Interviewer: The target is a ferritin-like domain-containing protein from Eubacteriales: MANSTMPEKSLTMLEDMLGAESMAVKKYHFYAANCTDPNLKTICEKAEQMHRKHFDTMFQYLNSYASQSN

The starting nanobody, numbered sequentially along its chain, is: QLQLVESGGGLVQPGGSLRLSCAASGFTFSSYAMAWVRQPHGKGLEYIATINDDGDFTYYSDSVKGRFTISRDNAKNTLYLQMNSLKPEDTAMYYCARLGSGGGGSSGYKGQGTQVTVSS

In silico complex, binder last:
């Protein structure tokens, strides 16, 4: 296995994580819109913004990573 | 089994527009986030746009933000990229890619690509 040091598995993981982060953004957005407990609503809103930030960071890293691969 | 077939590329002058399509088969298209990825000749890949499974979350790289629009039609298993205000630096092979876990072998895979050339 793995006679390569190329980051192909890392690219695949980053792509998978971007998918997961976008789904988390959608989920917390839905929960915040439907939550009536104001404290829980605030938690969900903050979680949505955290996942948006994670998406941005990982997208930028994916591009730095992908630009170095053939 | 998974197939992604890009089309719609061509030669266009600076400032022009093109609309790319990606026909998907061999997987449940509506369950996956998708991306457009481009590769200028002799250079690395650049992920330029993503869209989530039902189309209500999109994200763009700074290089294309405001000029390109990603969209999808889940009933037709098709992903789109509307490219406006094209520049010579947009010249590249364009691929669509599936994001997220799909079970073995997906690797976010791109098809053969469609060439976009922006030149006077």
């Amino acid at each position: 296995m793995a006679n390569s040091t190329m980051p192909e598995k890392s690219l695949t993981m980053l792509e998978d994580m971007l998918g997961a982060e976008s789904m988390a953004v959608k989920k917390y957005h839905f929960y915040a819109a439907n939550c009536t407990d104001p404290n829980l609503k605030t938690i969900c809103e903050k979680a949505e913004q955290m996942h948006r930030k994670h998406f941005d960071t990982m997208f930028q890293y994916l591009n730095s990573y992908a630009s170095q691969s053939n | 089994q998974l197939q992604l077939v890009e089309s719609g590329g061509g030669l266009v002058q600076p400032g022009g527009s093109l609309r790319l399509s990606c026909a998907a088969s061999g997987f449940t298209f509506s369950s996956y986030a998708m991306a457009w990825v481009r590769q200028p000749h002799g250079k690395g890949l650049e992920y330029i746009a993503t869209i989530n499974d039902d189309g209500d979350f999109t994200y763009y790289s700074d290089s294309v933000k405001g000029r390109f629009t990603i969209s999808r039609d889940n009933a037709k298993n098709t992903l789109y990229l509307q490219m406006n205000s094209l520049k010579p630096e947009d010249t590249a092979m364009y691929y669509c890619a599936r994001l997220g876990s799909g079970g073995g072998g997906s690797s976010g895979y791109k098809g053969q690509g469609t060439q976009v050339t922006v030149s006077s």

Designer: Every structure and outcome here comes from computational prediction rather than measurement.

Interviewer: Is it true that changing the binder's G to D at position 103 leaves predicted binding unaffected?

Designer: No, predicted binding rises, and the change is kept. G103 has no steady contact, whereas the backbone of D103 hydrogen-bonds to target D16. Binder S107 also gains a hydrogen bond to the target's T12 backbone and rests against its E15 and D16. A better-seated loop may outweigh the repulsion between the two aspartates.

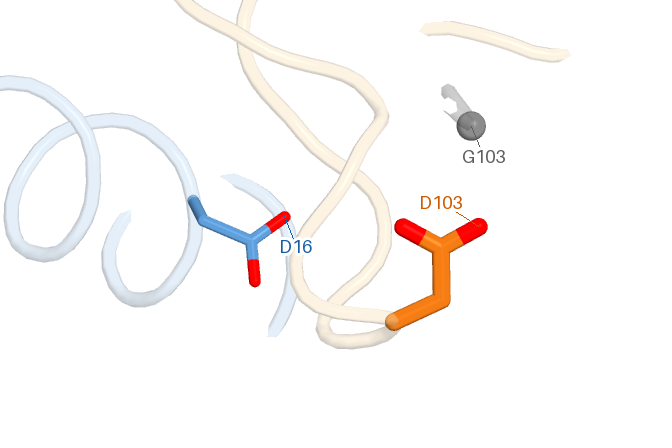
G to D at position 103, with the old binder laid onto the new pose, the old residue gray, the new orange and target D16 blue. Only one of the repeated predictions is pictured each time, with dashes for its possible hydrogen bonds; the text follows the consensus of the predictions, so the two can differ.

Interviewer: I'm curious whether L to H at position 99 is expected to hold the target more firmly than the best design so far.

Designer: No, less firmly in the prediction, so L99 stays. Leucine lies against target E15 and G19. Histidine hydrogen-bonds to the E15 backbone and touches L18 and G19, but binder T50 loses contact with target F59. The new bond may not repay the cost of burying a polar ring.

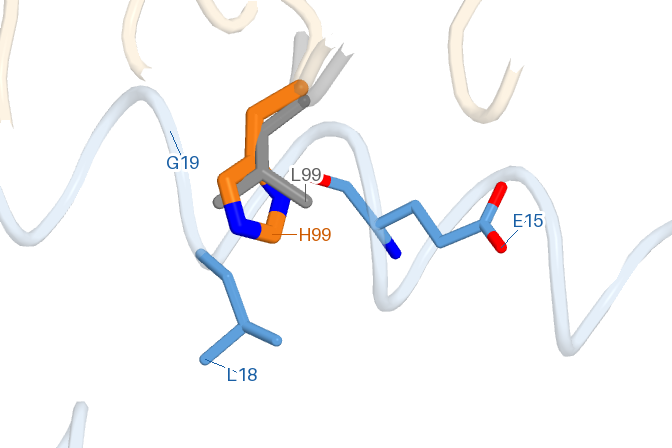
L to H at position 99, with target E15, L18 and G19.

Interviewer: Is modelled binding preserved with D to Y at position 53, F to Y at 57 and L to F at 99?

Designer: No, it's predicted to fall. The changes remove D53's salt bridge to target K26 and enlarge two residues already fitted against the target. No reliable binding arrangement emerges, so the cause stays open.

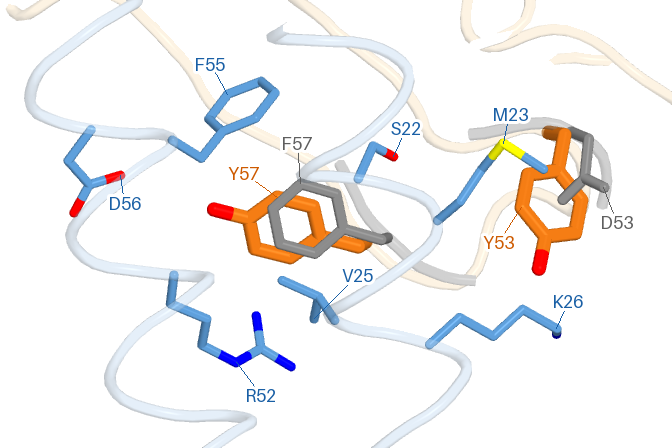
F to Y at position 57 and D to Y at 53, with target residues including S22, V25, K26 and F55.

Interviewer: Take R to Y at position 98, L to Y at 99, G to A at 100 and S to D at 107. Which is predicted to bind more tightly, this or the best design so far?

Designer: The best design so far, by prediction. The new contacts are uncertain, but S107 normally sits against target E15 and D16, where an aspartate could be repelled. Extra bulk at 99 and 100 could also disturb the contacts with E15.

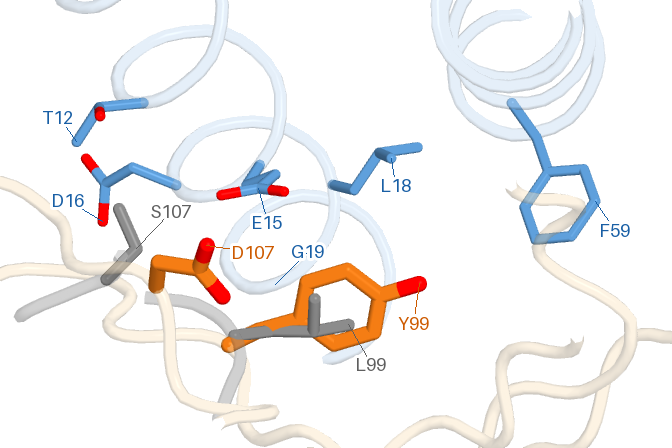
L to Y at position 99 and S to D at 107, with target residues including T12, E15, D16 and G19.

Interviewer: Do A to Q at position 33, T to V at 50 and G to S at 102 leave computed binding unaffected?

Designer: No, modelled binding rises, and all three carry forward. A33 only grazes the target, while the longer Q33 hydrogen-bonds to its S22. V50 keeps threonine's contacts with target F55 and F59, and being nonpolar may suit those rings better. Position 102 loses its backbone bond to target D16.

Elsewhere, binder D56 replaces D53 in a salt bridge to target K26, and S107 gains a hydrogen bond to target E15, while binder Y47 and D54 lose some packing. No single change can take the credit.

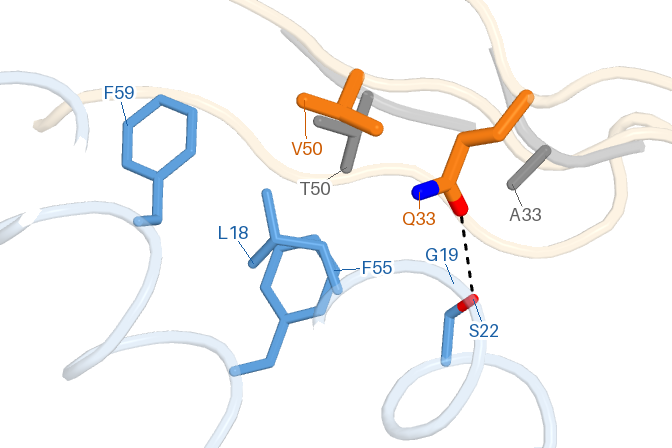
A to Q at position 33 and T to V at 50, with target L18, G19, S22, F55 and F59.

Interviewer: Is the target expected to be held more firmly with D to Y at position 54, F to H at 57 and S to H at 107?

Designer: No, the predicted hold is far weaker, and the binder's placement is uncertain. D54's salt bridge to target K26 is no longer possible, and histidine may be too polar to replace F57 against target V25 and F55. S107's hydrogen bonds are also at risk.

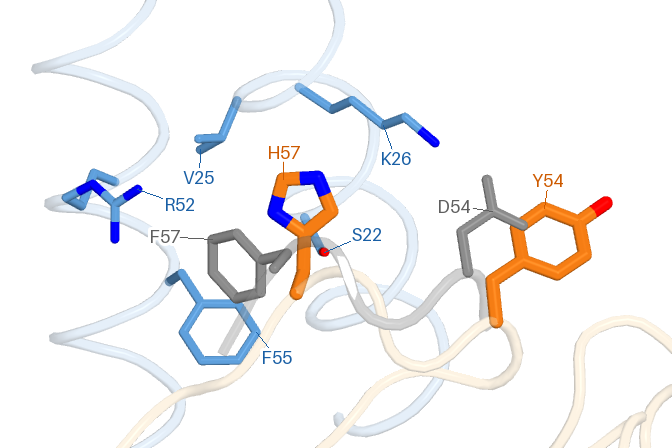
F to H at position 57 and D to Y at 54, with target S22, V25, K26, R52 and F55.

Interviewer: Is predicted binding preserved with L to H at position 99, G to H at 100 and S to L at 101?

Designer: No, computed binding drops sharply. H99 shifts from target E15 to L18, and H100 trades a backbone bond to target E15 for a hydrogen bond to D16. L101 loses serine's bonds to D16, and binder V50 leaves target F55. The new contacts seem a poor exchange.

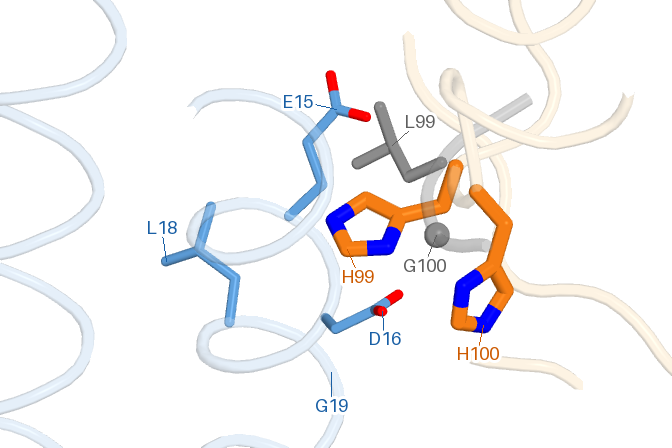
G to H at position 100 and L to H at 99, with target E15, D16, L18 and G19.

Interviewer: Compare D to T at position 53, F to Y at 57 and S to R at 107 with the best design so far. Which is expected to bind more tightly?

Designer: Neither; they look equivalent in the prediction, so the changes aren't kept. D53 has little contact left to lose, and Y57 keeps phenylalanine's partners. R107 replaces serine's hydrogen bonds with salt bridges to target E8 and E15 and wider packing, while binder Q33 switches from target S22 to the E15 backbone. Exposed salt bridges often add little, which may apply here.

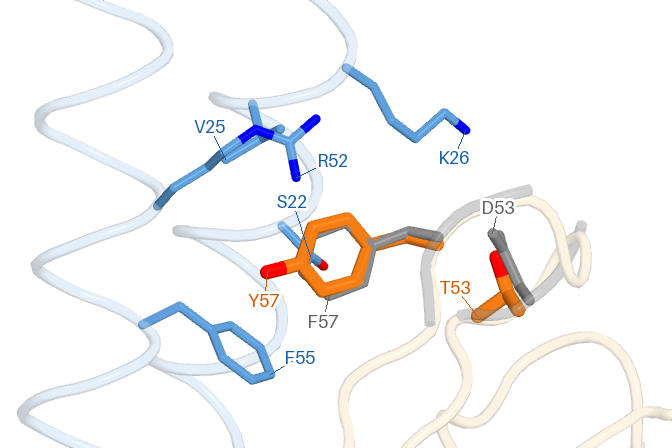
F to Y at position 57 and D to T at 53, with target S22, V25, K26, R52 and F55.

Interviewer: Is modelled binding unaffected by Q to Y at position 33, D to E at 56, F to Y at 57 and D to G at 103?

Designer: No, it's predicted to fall steeply, with no dependable structure to show why. Tyrosine may not fit where Q33 bonds to target S22, and glutamate may be too long for the pairing with target K26. The earlier gain at 103 is also reversed.

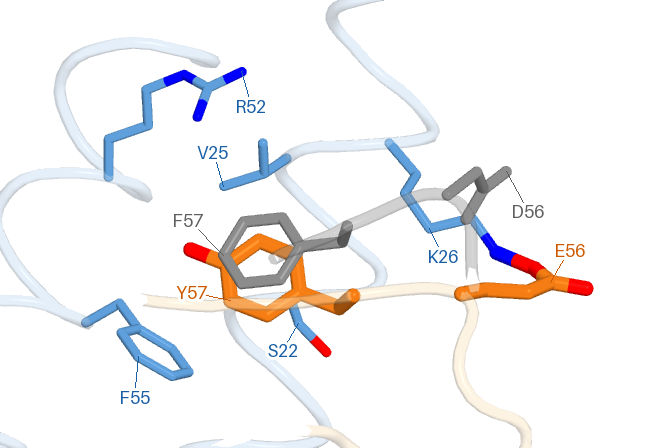
F to Y at position 57 and D to E at 56, with target S22, V25, K26, R52 and F55.

Interviewer: I'm curious whether D to A at position 54, S to N at 101, D to E at 103 and G to S at 108 give a firmer predicted hold.

Designer: Yes, firmer as modelled, making this the best design so far. S108 hydrogen-bonds to target E15 through its side chain, where glycine uses its backbone, and binder Q33 moves from target S22 to the E15 backbone. Yet A54 gives up a salt bridge to target K26, N101 loses the bonds to target D16, and E103 only brushes that residue. The contacts don't clearly explain the gain.

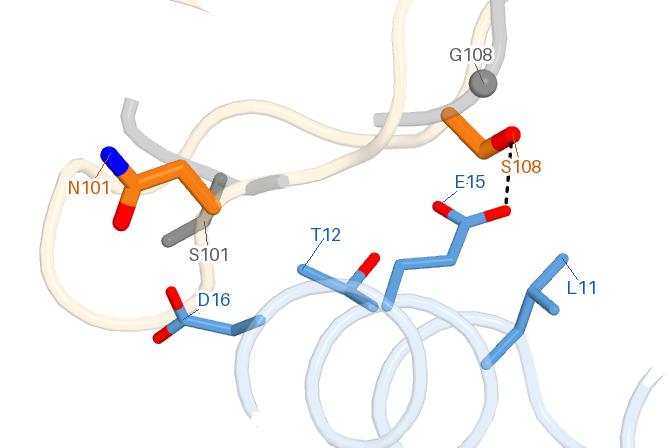
S to N at position 101 and G to S at 108, with target L11, T12, E15 and D16.

Interviewer: Is computed binding preserved with F to S at position 57, L to A at 99, G to N at 100 and S to H at 102?

Designer: No, predicted binding is greatly reduced. The new arrangement is unclear, but serine probably cannot cover target S22, V25, K26 and F55 as F57 does. The other changes all replace residues holding target E15 or D16.

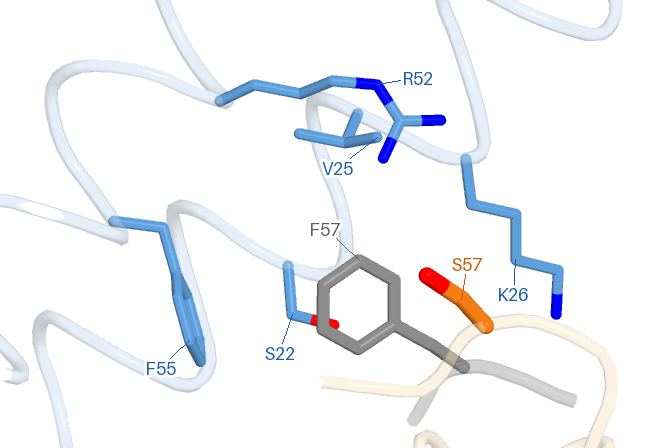
F to S at position 57, with target S22, V25, K26, R52 and F55.

Interviewer: Which is expected to bind more tightly, the best design so far or one with F to Y at position 57, Y to V at 59, S to K at 107 and S to E at 108?

Designer: The best design so far, by a wide predicted margin. The variant can't be placed reliably. Binder Y59 lies across target F55, D56 and F59 and hydrogen-bonds to that aspartate, which valine is unlikely to match. E108 may also repel serine's partner, target E15.

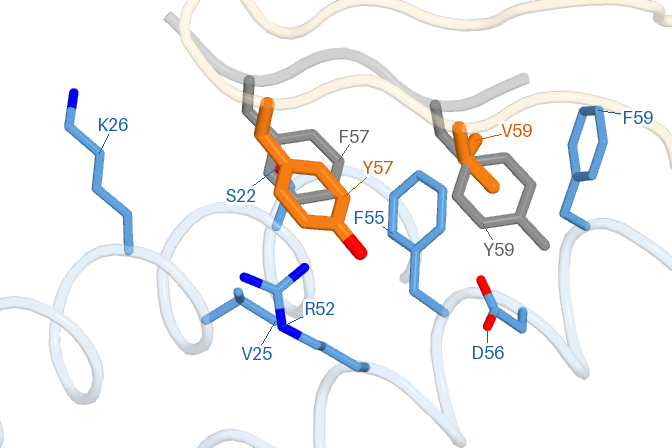
F to Y at position 57 and Y to V at 59, with target residues including V25, F55, D56 and F59.

Interviewer: Do V to G at position 50, F to Y at 57, L to N at 99 and S to R at 106 leave predicted binding unaffected?

Designer: No, a large drop is expected. Glycine removes the side chain resting on target F55 and F59, and asparagine makes position 99 polar. Lost nonpolar packing is plausible, though the modelled complex is too uncertain to confirm it.

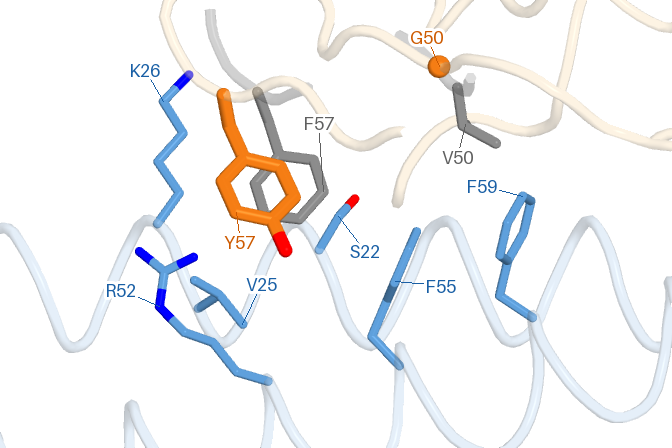
F to Y at position 57 and V to G at 50, with target residues including S22, V25, F55 and F59.

Interviewer: Is the target expected to be bound more firmly with F to Y at position 57, L to H at 99, G to T at 100 and N to S at 101?

Designer: No, far less firmly in the prediction. Y57 loses target K26, and T100 loses glycine's backbone bond to target E15, though H99 still touches E15. S101 remains marginal. Binder Q33 returns to target S22, and binder K43 gains a backbone bond to target N70. Perhaps the loop needs a shape that glycine adopts more easily.

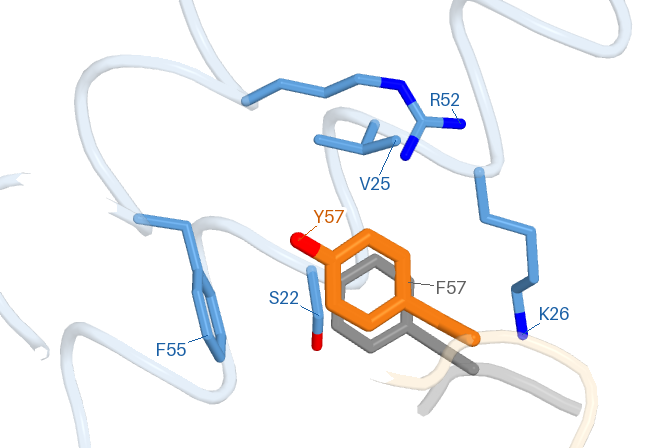
F to Y at position 57, with target S22, V25, K26, R52 and F55.

Interviewer: Is modelled binding preserved with F to M at position 57, Y to K at 59 and S to I at 108?

Designer: No, computed binding is much weaker, and the geometry is unresolved. Both rings lying against target F55 give way to flexible chains, which probably cover it less well. Isoleucine also lacks the hydroxyl that S108 offers target E15.

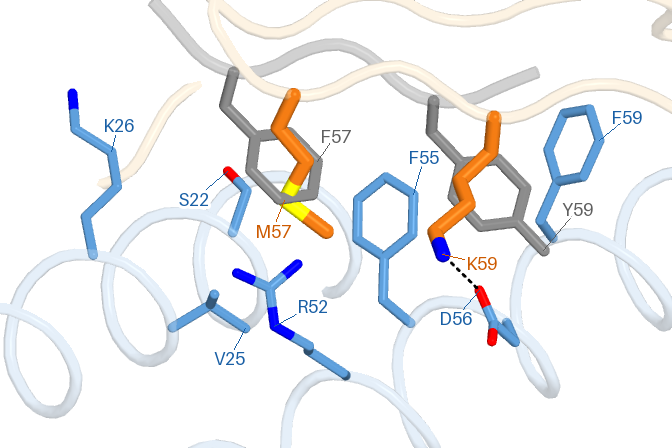
F to M at position 57 and Y to K at 59, with target residues including V25, F55, D56 and F59.

Interviewer: Compare N to Y at position 52, F to S at 57 and L to K at 99 with the best design so far. Which has the tighter computed binding?

Designer: The best design so far is predicted to bind far more tightly. Lysine might seem a natural partner for target E15, but it replaces leucine's nonpolar surface, while F57's ring disappears and Y52 adds bulk near target S22 and K26. Without a trustworthy structure, these remain possible causes.

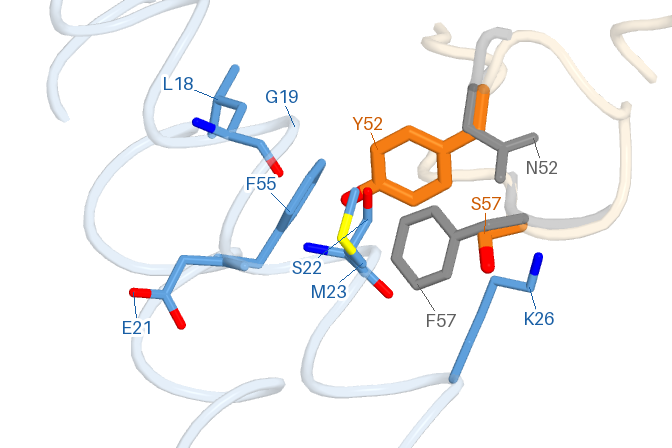
F to S at position 57 and N to Y at 52, laid onto the earlier design's pose, with target residues including S22, K26 and F55.

Interviewer: Is modelled binding unaffected by D to E at position 56, F to Y at 57, E to G at 103 and S to K at 107?

Designer: No, predicted binding falls a long way. E103 and S107 hardly reach the target, so suspicion falls on binder D56 and F57, which both touch target K26. The new contacts are uncertain, though, and an altered loop could also matter.

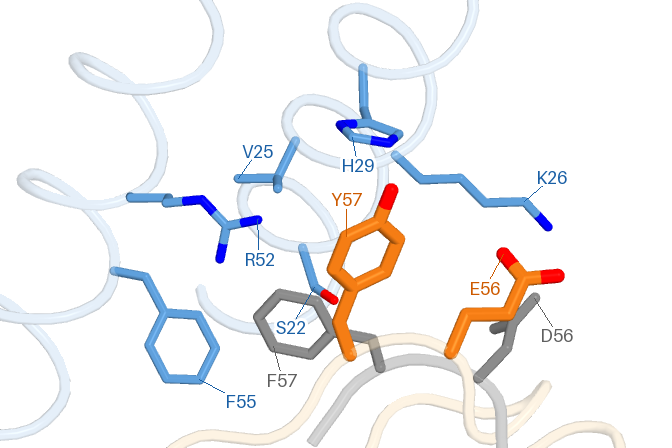
F to Y at position 57 and D to E at 56, with target residues including V25, K26, H29 and F55.

Interviewer: I'd like to know whether D to S at position 56, F to Y at 57, S to R at 102 and S to G at 108 give a firmer predicted hold.

Designer: No, the modelled hold is weaker. S56 reduces the salt bridge with target K26 to a hydrogen bond, and Y57 no longer touches that lysine. R102 loses serine's bonds to target D16, and G108 the bond to target E15. These losses probably add up.

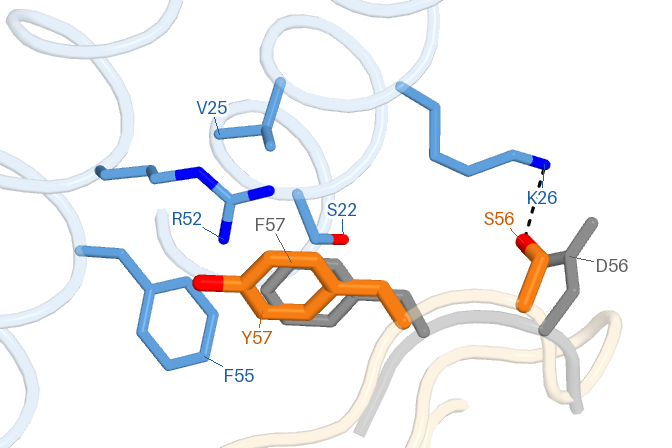
F to Y at position 57 and D to S at 56, with target S22, V25, K26, R52 and F55.

Interviewer: Is computed binding preserved with Q to Y at position 33, V to T at 50 and D to E at 56?

Designer: No, it's predicted to be much reduced, with no convincing fit. Threonine at 50 touches target F55 and F59 in earlier designs, so likelier causes are a bulky ring where Q33 meets the target's E15 backbone, or a longer acid beside target K26.

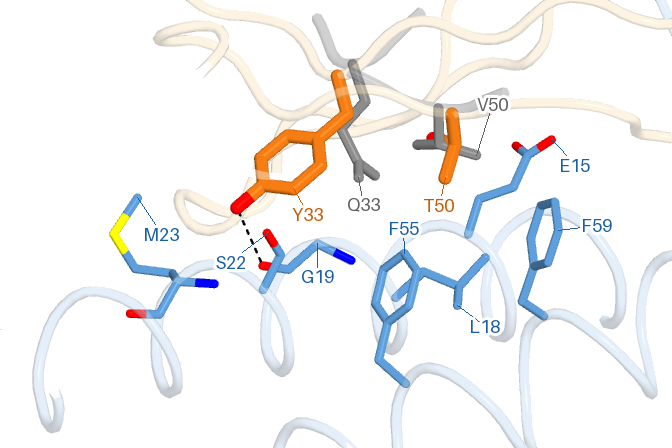
Q to Y at position 33 and V to T at 50, with target residues including E15, S22, F55 and F59.

Interviewer: Which design is best overall?

Designer: The one combining A to Q at position 33, T to V at 50, D to A at 54, S to N at 101, G to S at 102, G to E at 103 (by way of D) and G to S at 108. Its predicted binding is far better than the starting design's, with moderate confidence in the interface. Its sequence is: QLQLVESGGGLVQPGGSLRLSCAASGFTFSSYQMAWVRQPHGKGLEYIAVINDAGDFTYYSDSVKGRFTISRDNAKNTLYLQMNSLKPEDTAMYYCARLGNSEGGSSSYKGQGTQVTVSS

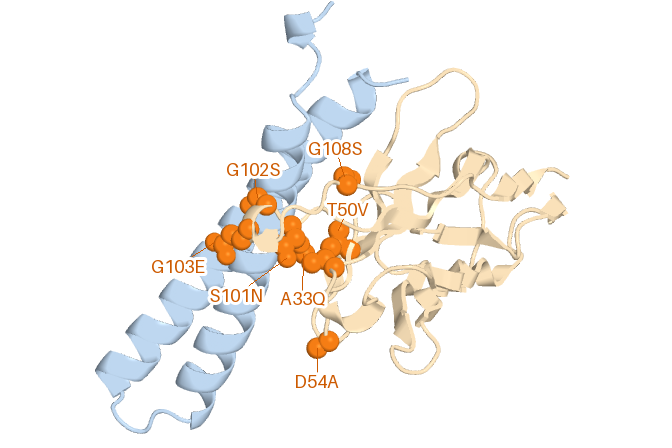
The final complex, with the target pale blue, the binder pale orange and side chains that differ from the start as orange spheres.

Interviewer: What does this target want from a binder?

Designer: The predictions favor nonpolar and aromatic cover for the target's helical face around F55 and F59, supplied by binder Y47, V50, F57 and Y59. Tyrosine at 57 is tolerated in one combination, so its presence in many designs predicted to be weaker doesn't establish blame. Binder L45 adds backbone bonds to target A66 and S67, though neither it nor Y47 is varied.

Around the target's acidic E15 and D16, the predictions favor leucine at 99, glycine at 100 and neutral hydrogen-bonding residues such as Q33, S102 and S108. Opposite target K26, they favor aspartate at binder position 56.

They disfavor designs that replace binder L99, G100, Y59 or D56, put tyrosine at 33, strip the side chain from 50, or put serine, histidine or methionine at 57. Of those warnings, only histidine at 99 rests on a lone change; the rest are inferred from combinations.